# Tuning an antibody against a PqqD family chaperone

The target is a PqqD family peptide modification chaperone from Acidobacteriota. The site is mostly helical, bordered by loops and a short strand, and mixes hydrophobic and charged side chains.

Target sequence: MTPDSIPQMTPGYRLHPIQDVVLIPEGVLELSGPSRDILLEVDGKRTVREIVHHLAAKYEGADENEMLDDVVALLGRLAERGVLQG

Starting antibody Fv: VH: QVQLQESGPGLVKPSETLSLTCTVSGYSITFIGDWGWIRQPPGKGLEWIGSIDHSGKTNYNPSLKTRVTISVDTSKNQFSLKLSSVTAADTAVYYCARALNISFSELGFRLYRINIWGQGTMVTVSS VL: QSALTQPPSASGSPGQSVTISCTGTSSDIGDYDSVSWYQQHPGKAPKLMIYEVSNRYSGVPDRFSGSKSGNTASLTVSGLQAEDEADYYCSSYTDDELPVFGGGTKLTVL

Modelled complex:
């Protein structure tokens, strides 16, 4: 996963419409509020950089490059476990 | 760039409460992170005290838990430490710090690193 | 809770390589990739050098490398330079959700 990657939810994995969880074949994966906000922006169309740029307006005072590093780390780990593709 | 700065009294009397504040700039305390305190007695190693996340969930070193309170003020983008009933053994440099903590036990991975440290502030406990 | 064991000191001459060990349990090191290494110069805050066993943090020279084997993580400093003289701490994130530090290793450049 890099800033120029285009992440997409793996087929059969989806964000719960209301609760802070990802629905996975083995059950649910619990999320924190910031993690849900990030995953809501994953659409298979935007790069990680574009997603972070959009999110930065919500978290005023944040350095966009530091947010980008953190989001890449999160999405990279989810991709290694097959939750995301990209 | 993200910066953390400790503030508070450098001298505390025995039996009183040590109180420190960390001011965060360049990152929102409500985004990803554990906001924590680490101390280092003169000439000794690092000791993790505790942390707080965006939701207010705290995690404390069991050896200090009964005396520690960590809190957050999101309106000021600050977090704080209170350590009660101090003795000379609490004399140390106190660092505030930010950790990236992304762990999903359902997926069998941990990601933890303390990537941003404040400069540290010396607190001396003395009569 | 778990203690991480580091040698109290290590030394090498300029241009040589030095390896600092960090030994824990399977729940500290062996089963997980959560080891990080911090450098601390006298009077300064620690700074992150290596995370997730082997990943260099931004701005860290490639002469710093990390690895693990079993329950032992290692920091190797190659091409040793005078500015590498510092205290080095390993850390892990335990099964109890507690970060722990090793006792530190004073690296001396001879």
């Amino acid at each position: 996963m890099t800033p120029d990657s285009i992440p997409q939810m793996t087929p059969g994995y989806r964000l719960h419409p209301i609760q802070d969880v990802v629905l996975i074949p083995e059950g649910v994966l619990e999320l924190s509020g910031p993690s849900r906000d990030i995953l809501l922006e994953v659409d298979g169309k935007r790069t990680v950089r574009e997603i972070v740029h959009h999110l930065a307006a919500k978290y005023e005072g944040a350095d966009e490059n530091e947010m980008l590093d953190d989001v890449v780390a999160l999405l990279g780990r989810l991709a290694e476990r097959g939750v995301l593709q990209g | 760039q993200v910066q953390l700065q400790e503030s508070g009294p450098g001298l505390v009397k025995p039996s009183e409460t040590l109180s420190l504040t960390c001011t965060v700039s360049g990152y929102s305390i409500t985004f990803i992170g554990d906001w924590g305190w680490i101390r280092q007695p003169p000439g000794k190693g690092l000791e993790w005290i505790g942390s707080i996340d965006h939701s207010g969930k705290t995690n404390y070193n069991p050896s200090l838990k009964t005396r520690v309170t960590i809190s957050v003020d999101t309106s000021k983008n600050q977090f704080s430490l209170k350590l009660s009933s101090v003795t000379a053994a609490d004399t140390a440099v106190y660092y505030c710090a930010r950790a990236l903590n992304i762990s999903f036990s359902e997926l069998g991975f941990r990601l933890y690193r303390i990537n941003i440290w404040g400069q540290g502030t010396m607190v001396t406990v003395s009569s | 809770q778990s203690a991480l064991t580091q040698p109290p000191s290590a030394s090498g001459s300029p241009g040589q390589s030095v390896t600092i060990s960090c030994t824990g349990t399977s729940s500290d090191i062996g089963d997980y990739d959560s080891v990080s290494w911090y450098q601390q110069h006298p009077g300064k805050a620690p700074k992150l050098m290596i995370y997730e066993v082997s990943n260099r943090y931004s701005g860290v020279p490639d002469r710093f490398s990390g690895s693990k084997s079993g329950n032992t993580a290692s920091l190797t400093v190659s091409g040793l330079q005078a500015e590498d003289e510092a205290d080095y701490y390993c850390s892990s994130y335990t099964d109890d959700e507690l970060p722990v530090f090793g006792g530190g290793t004073k690296l001396t450049v001879l």

Every structure and outcome here was computed rather than measured. Residues are numbered sequentially along each chain, not by an antibody scheme. Each variant was built on the current lead, initially the starting design.

## 1. Heavy Y27K and L100I

Heavy Y27, in CDR-H1, lay against target E66 and M67 and hydrogen-bonded to D70 and the G61 backbone. Heavy L100, in CDR-H3, also touched target D70. Bottom line on the pair: much poorer predicted binding.

No reliable pose emerged. Losing the tyrosine's contacts may have hurt, but the two effects could not be separated.

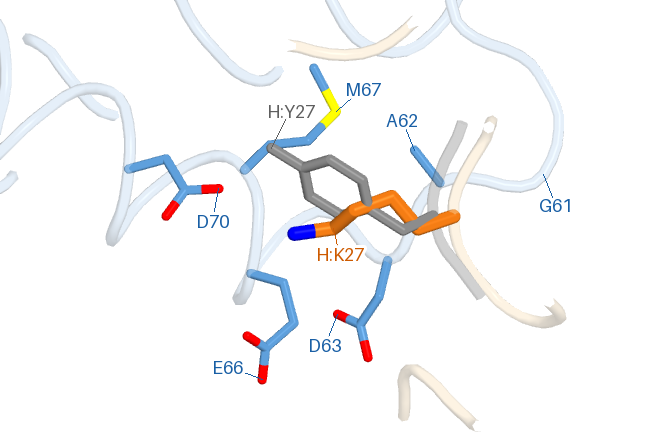
Heavy Y27K laid onto the earlier pose, with the old side chain gray, the new one orange, and target residues including E66, M67 and D70 blue. Here and below, any dashes link polar atoms that lie close in one sampled model; some don't hold up in repeat predictions, and the text doesn't count them.

## 2. Heavy T30R and F109I

Heavy T30, in CDR-H1, only grazed target P34 and Y59, while heavy F109, in CDR-H3, rested on target R77 and R81. Judged against the current lead, this variant's modelled hold was firmer, and both changes were carried forward.

The arginine leaned on target Y59 and hydrogen-bonded to the K58 backbone, while the isoleucine kept the phenylalanine's partners. Arginine's reach may have helped, although neither change was tested alone. The gain came despite heavy E106 approaching the similarly charged target E30.

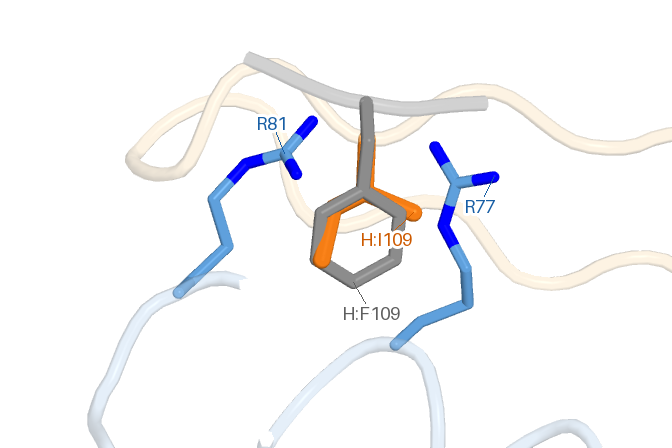
Heavy F109I beside target R77 and R81.

## 3. Heavy I32L

Heavy I32, in CDR-H1, sat against target P34, I38 and D70. The I32L variant's predicted grip was tighter than before, making it the current lead.

Leucine touched the same residues, so the contacts did not explain the gain. Branching farther from the backbone may have suited the space better.

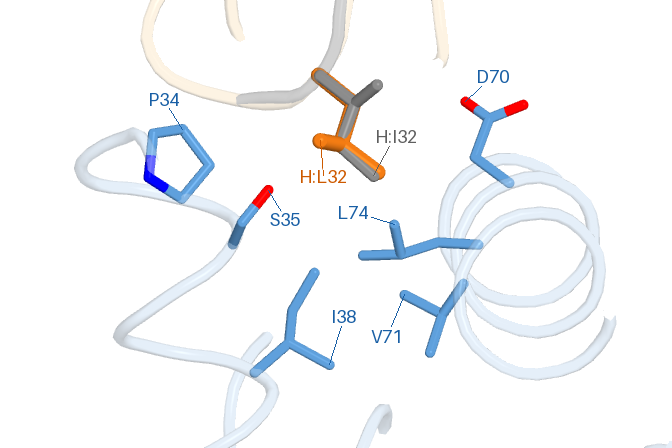
Heavy I32L among target residues including P34, I38 and D70.

## 4. Heavy L111I

Heavy L111, in CDR-H3, leaned on target R77. Bottom line on L111I: predicted binding was essentially unaffected, and leucine stayed.

Isoleucine kept that contact, and heavy I109 additionally reached target L78. Either isomer seemed able to cover the arginine's hydrocarbon stem.

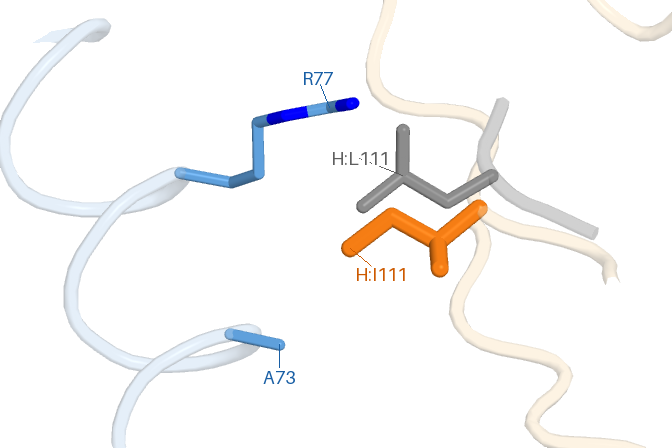
Heavy L111I near target A73 and R77.

## 5. Heavy L100H

Heavy L100 rested against target D70. Judged against the current lead, the L100H variant's computed hold was looser, so it was dropped.

Histidine added a hydrogen bond to target D70, and heavy H54 and I102 gained contacts, but heavy G108 lost its backbone bond to target R81. That loss, or the cost of shielding a polar ring from water, may have outweighed the additions.

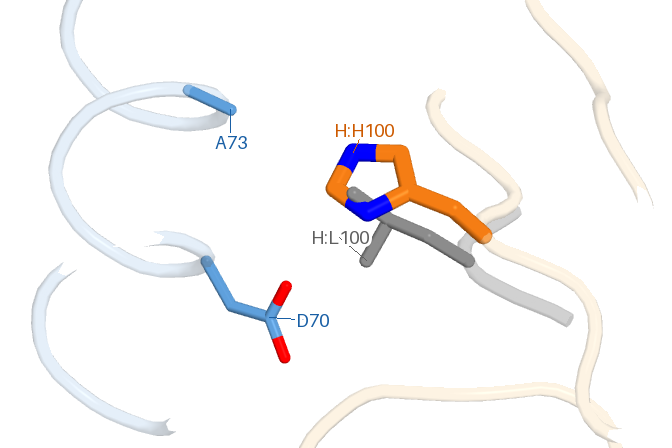
Heavy L100H near target D70 and A73.

## 6. Heavy F31W

Heavy F31, in CDR-H1, nestled among target P34, I38, Y59, M67 and V71. The F31W variant's predicted grip was about as tight as before, and phenylalanine stayed.

Tryptophan kept those partners and hydrogen-bonded to target D70. However, heavy Y27 lost touch with target M67, and heavy L32 with target D70. The larger ring perhaps gained its bond at its neighbours' expense.

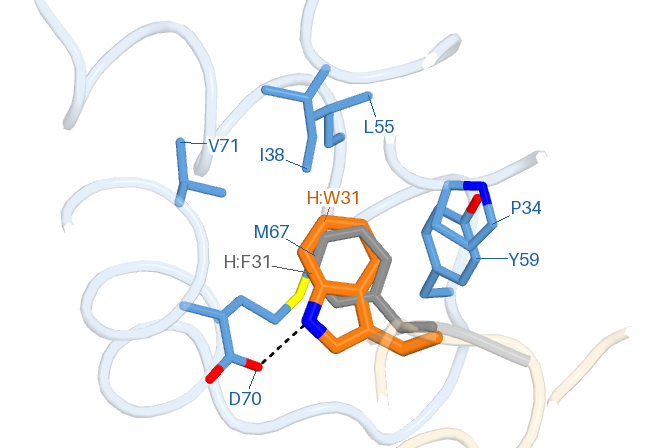
Heavy F31W among target residues including I38, Y59, M67 and D70.

## 7. Heavy R98Y

Heavy R98, in CDR-H3, formed a salt bridge with target D70. Bottom line on R98Y: far poorer predicted binding, leaving the current lead in place.

Tyrosine still touched and hydrogen-bonded to the aspartate, while heavy F31 slipped off target P34. A neutral hydroxyl was probably a poor substitute for a positive charge facing a carboxylate.

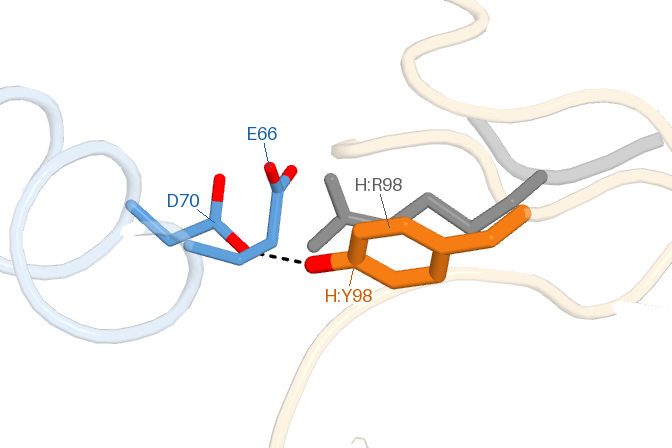
Heavy R98Y beside target E66 and D70.

## 8. Heavy F31I and R113I

Heavy F31 occupied the hydrophobic patch around target I38 and M67, whereas heavy R113, in CDR-H3, merely brushed target A73. Judged against the current lead, this variant's modelled hold was much looser, and neither change was kept.

The antibody could not be placed with confidence. Isoleucine may have been too small for the patch, though removing the arginine could also have mattered.

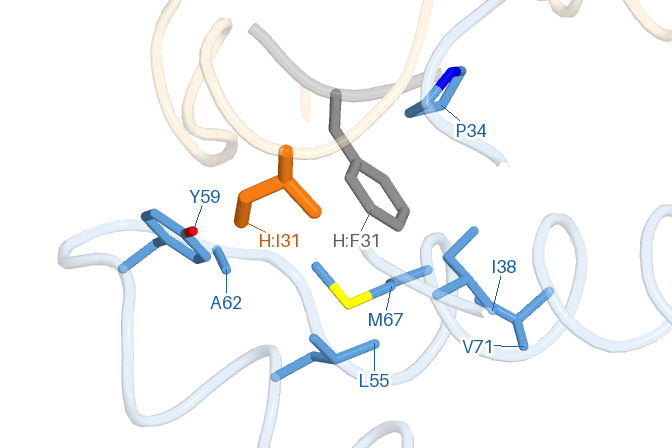
Heavy F31I with target residues including P34, I38, Y59 and M67.

## 9. Heavy R98I and I109L

Heavy R98 paired with target D70, and heavy I109 lay against target R77 and R81. The variant's predicted grip was far looser than before, so it was set aside.

Its pose was too uncertain to read. Isoleucine cannot form a salt bridge, and the R98Y result made that the likelier cause, without clearing I109L.

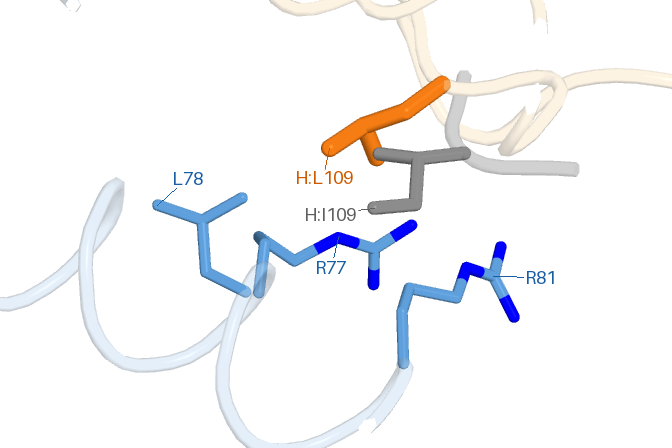
Heavy I109L with target R77, L78 and R81.

## 10. Heavy L111F

Heavy L111 had target R77 as its partner. Bottom line on L111F: computed binding was about the same, and the current lead stood.

The ring also rested on target R77, now joined by heavy I102. Together with L111I, this suggested a position tolerant of different hydrophobic shapes.

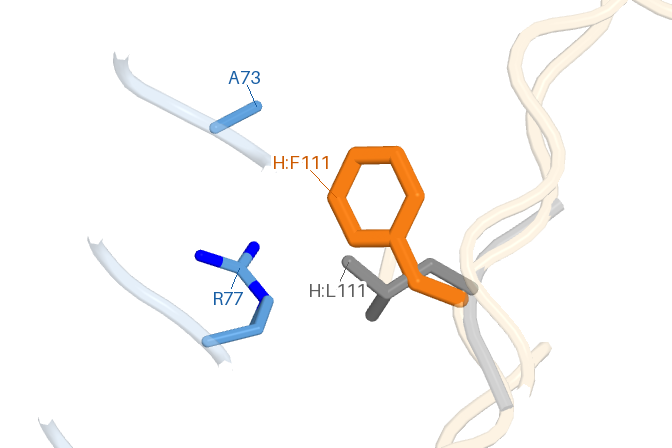
Heavy L111F near target A73 and R77.

## 11. Heavy L100P

Heavy L100 touched target D70, the salt bridge partner of heavy R98. Judged against the current lead, the L100P variant's predicted hold was far looser, and leucine stayed.

Proline scarcely reached the aspartate, and its ring may also have constrained the loop's backbone. Like the histidine result, this suggested a preference for leucine's nonpolar bulk.

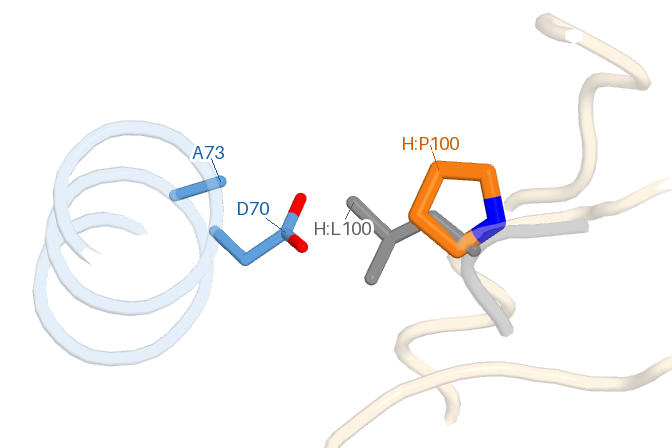
Heavy L100P near target D70 and A73.

## 12. Heavy S28F and I109Y

Heavy S28, in CDR-H1, touched target Y59, while heavy I109 met target R77 and R81. The variant's modelled grip was looser than before, and both changes were discarded.

Phenylalanine stayed on target Y59, and the new tyrosine lay against target E80 and R81. Despite added contacts elsewhere, heavy R30 lost target K58 and Y59, and heavy F31 lost target P34. Heavy F28 may have crowded out R30, but either change could have been responsible.

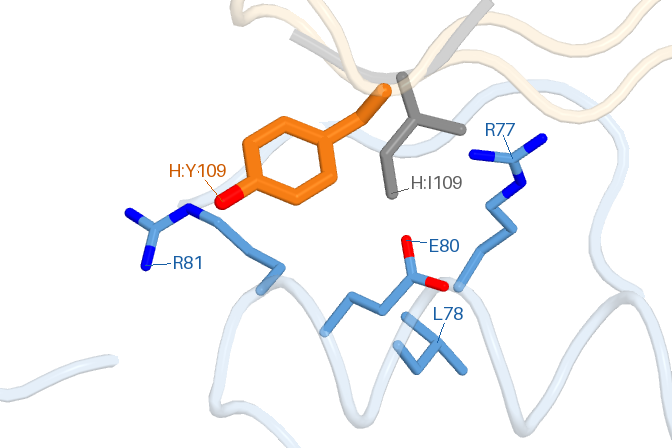
Heavy I109Y with target R77, L78, E80 and R81.

## 13. Heavy F31D and G108D

Heavy F31 covered the hydrophobic patch, and heavy G108, in CDR-H3, bonded through its backbone to target R81. Bottom line on the two aspartates: much poorer predicted binding, so neither was kept.

Heavy D31 retained only target Y59, and heavy D108 hardly met target R81. The pose shifted, breaking contacts with target D63 and E66 while forming others, including a salt bridge from heavy R113 to target D70. Putting charge in a hydrophobic patch was probably costly, though that change was not isolated.

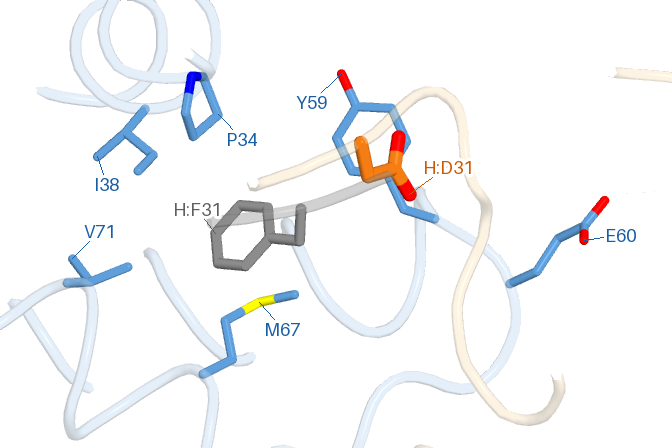
Heavy F31D with target residues including P34, I38, Y59 and M67.

## 14. Heavy Y27M

In the current lead, heavy Y27 lay across target E66, M67 and D70, hydrogen-bonding to the last. Judged against that design, the Y27M variant's computed hold was much looser, and tyrosine stayed.

Methionine touched only target E66. Heavy R30 also lost its bond to target K58, and heavy F31 left target P34 and V71. The tyrosine likely both gripped the helix and positioned its CDR-H1 neighbours, which would also fit the variant containing Y27K.

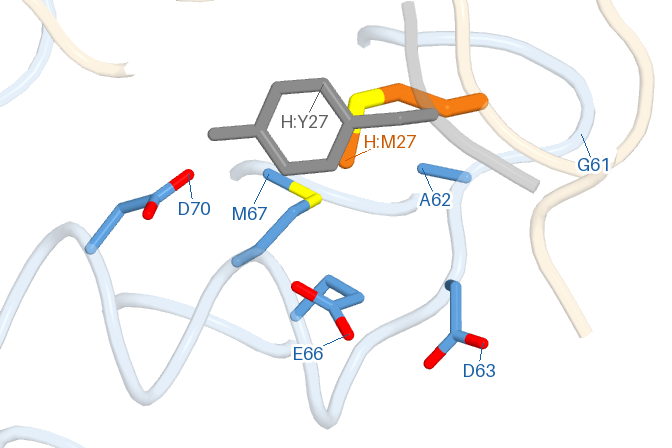
Heavy Y27M near target residues including E66, M67 and D70.

## 15. Heavy G108Y

Heavy G108 met target R81 through a backbone hydrogen bond. The G108Y variant's predicted grip was no tighter or looser than before, so glycine remained.

The bond survived and the ring found no partner, probably because it faced solvent.

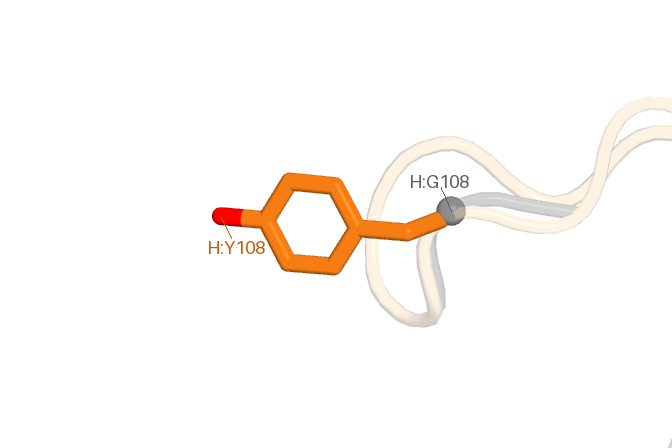
Heavy G108Y, with no target residue close enough to draw.

## 16. Heavy L107R

Heavy L107, in CDR-H3, rested on target L29 and R81, with a backbone hydrogen bond to the latter. Bottom line on L107R: poorer predicted binding, and the current lead was retained.

Arginine made no stable target contact. Nearby contacts were reshuffled, and heavy G108 lost its bond to target R81. Repulsion from that arginine and lost hydrophobic packing were plausible causes.

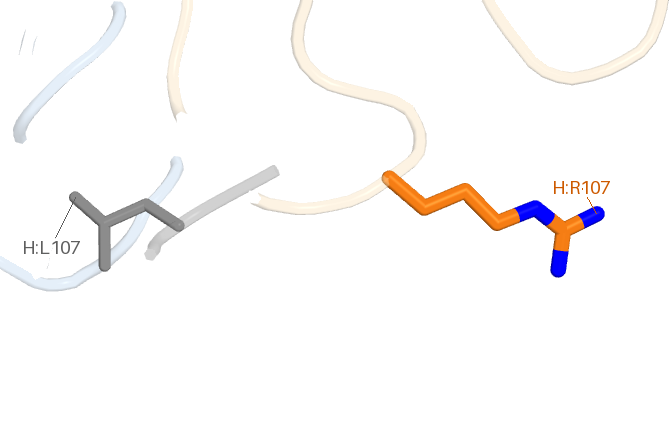
Heavy L107R, with the old binder laid onto the new pose and no target residue close enough to draw.

## The resulting design

The best design came from variant 3 and carried heavy T30R, I32L and F109I. It was predicted to bind far better than the start, with moderate confidence in the modelled interface.

Final sequence: VH: QVQLQESGPGLVKPSETLSLTCTVSGYSIRFLGDWGWIRQPPGKGLEWIGSIDHSGKTNYNPSLKTRVTISVDTSKNQFSLKLSSVTAADTAVYYCARALNISFSELGIRLYRINIWGQGTMVTVSS VL: QSALTQPPSASGSPGQSVTISCTGTSSDIGDYDSVSWYQQHPGKAPKLMIYEVSNRYSGVPDRFSGSKSGNTASLTVSGLQAEDEADYYCSSYTDDELPVFGGGTKLTVL

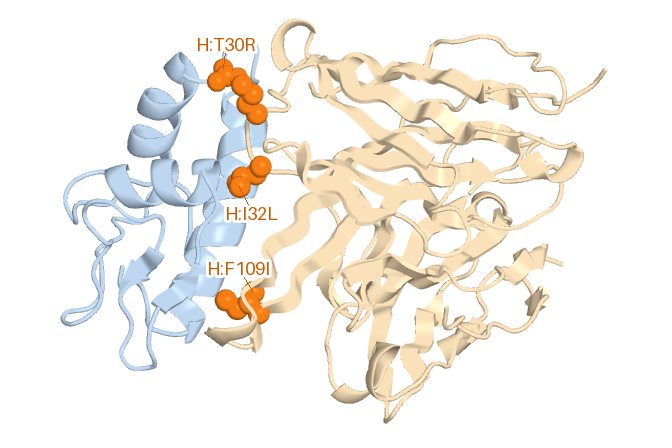
The final complex, with the target pale blue, the binder pale orange, and the side chains changed from the start as orange spheres.

## What this target wants

The predictions favored surrounding target D70 with a positive charge at heavy 98, a tyrosine at heavy 27, and leucines at heavy 32 and 100. The adjacent hydrophobic patch suited an aromatic ring at heavy 31, either phenylalanine or tryptophan. Arginine at heavy 30 and isoleucine at heavy 109 were favored as a pair.

Around target L29, R77 and R81, the predictions favored nonpolar packing, with leucine at heavy 107 and some freedom of shape at heavy 111. Heavy 108 accepted glycine or tyrosine. Heavy F104's hydrophobic contacts and the salt bridge from light E52 to target R77 were part of the interface but went untested.

The predictions argued against neutralizing heavy 98, removing the rings at heavy 27 or 31, placing histidine or proline at heavy 100, and putting a positive charge at heavy 107. An extra hydrogen bond brought no predicted gain when existing contacts were lost along with it.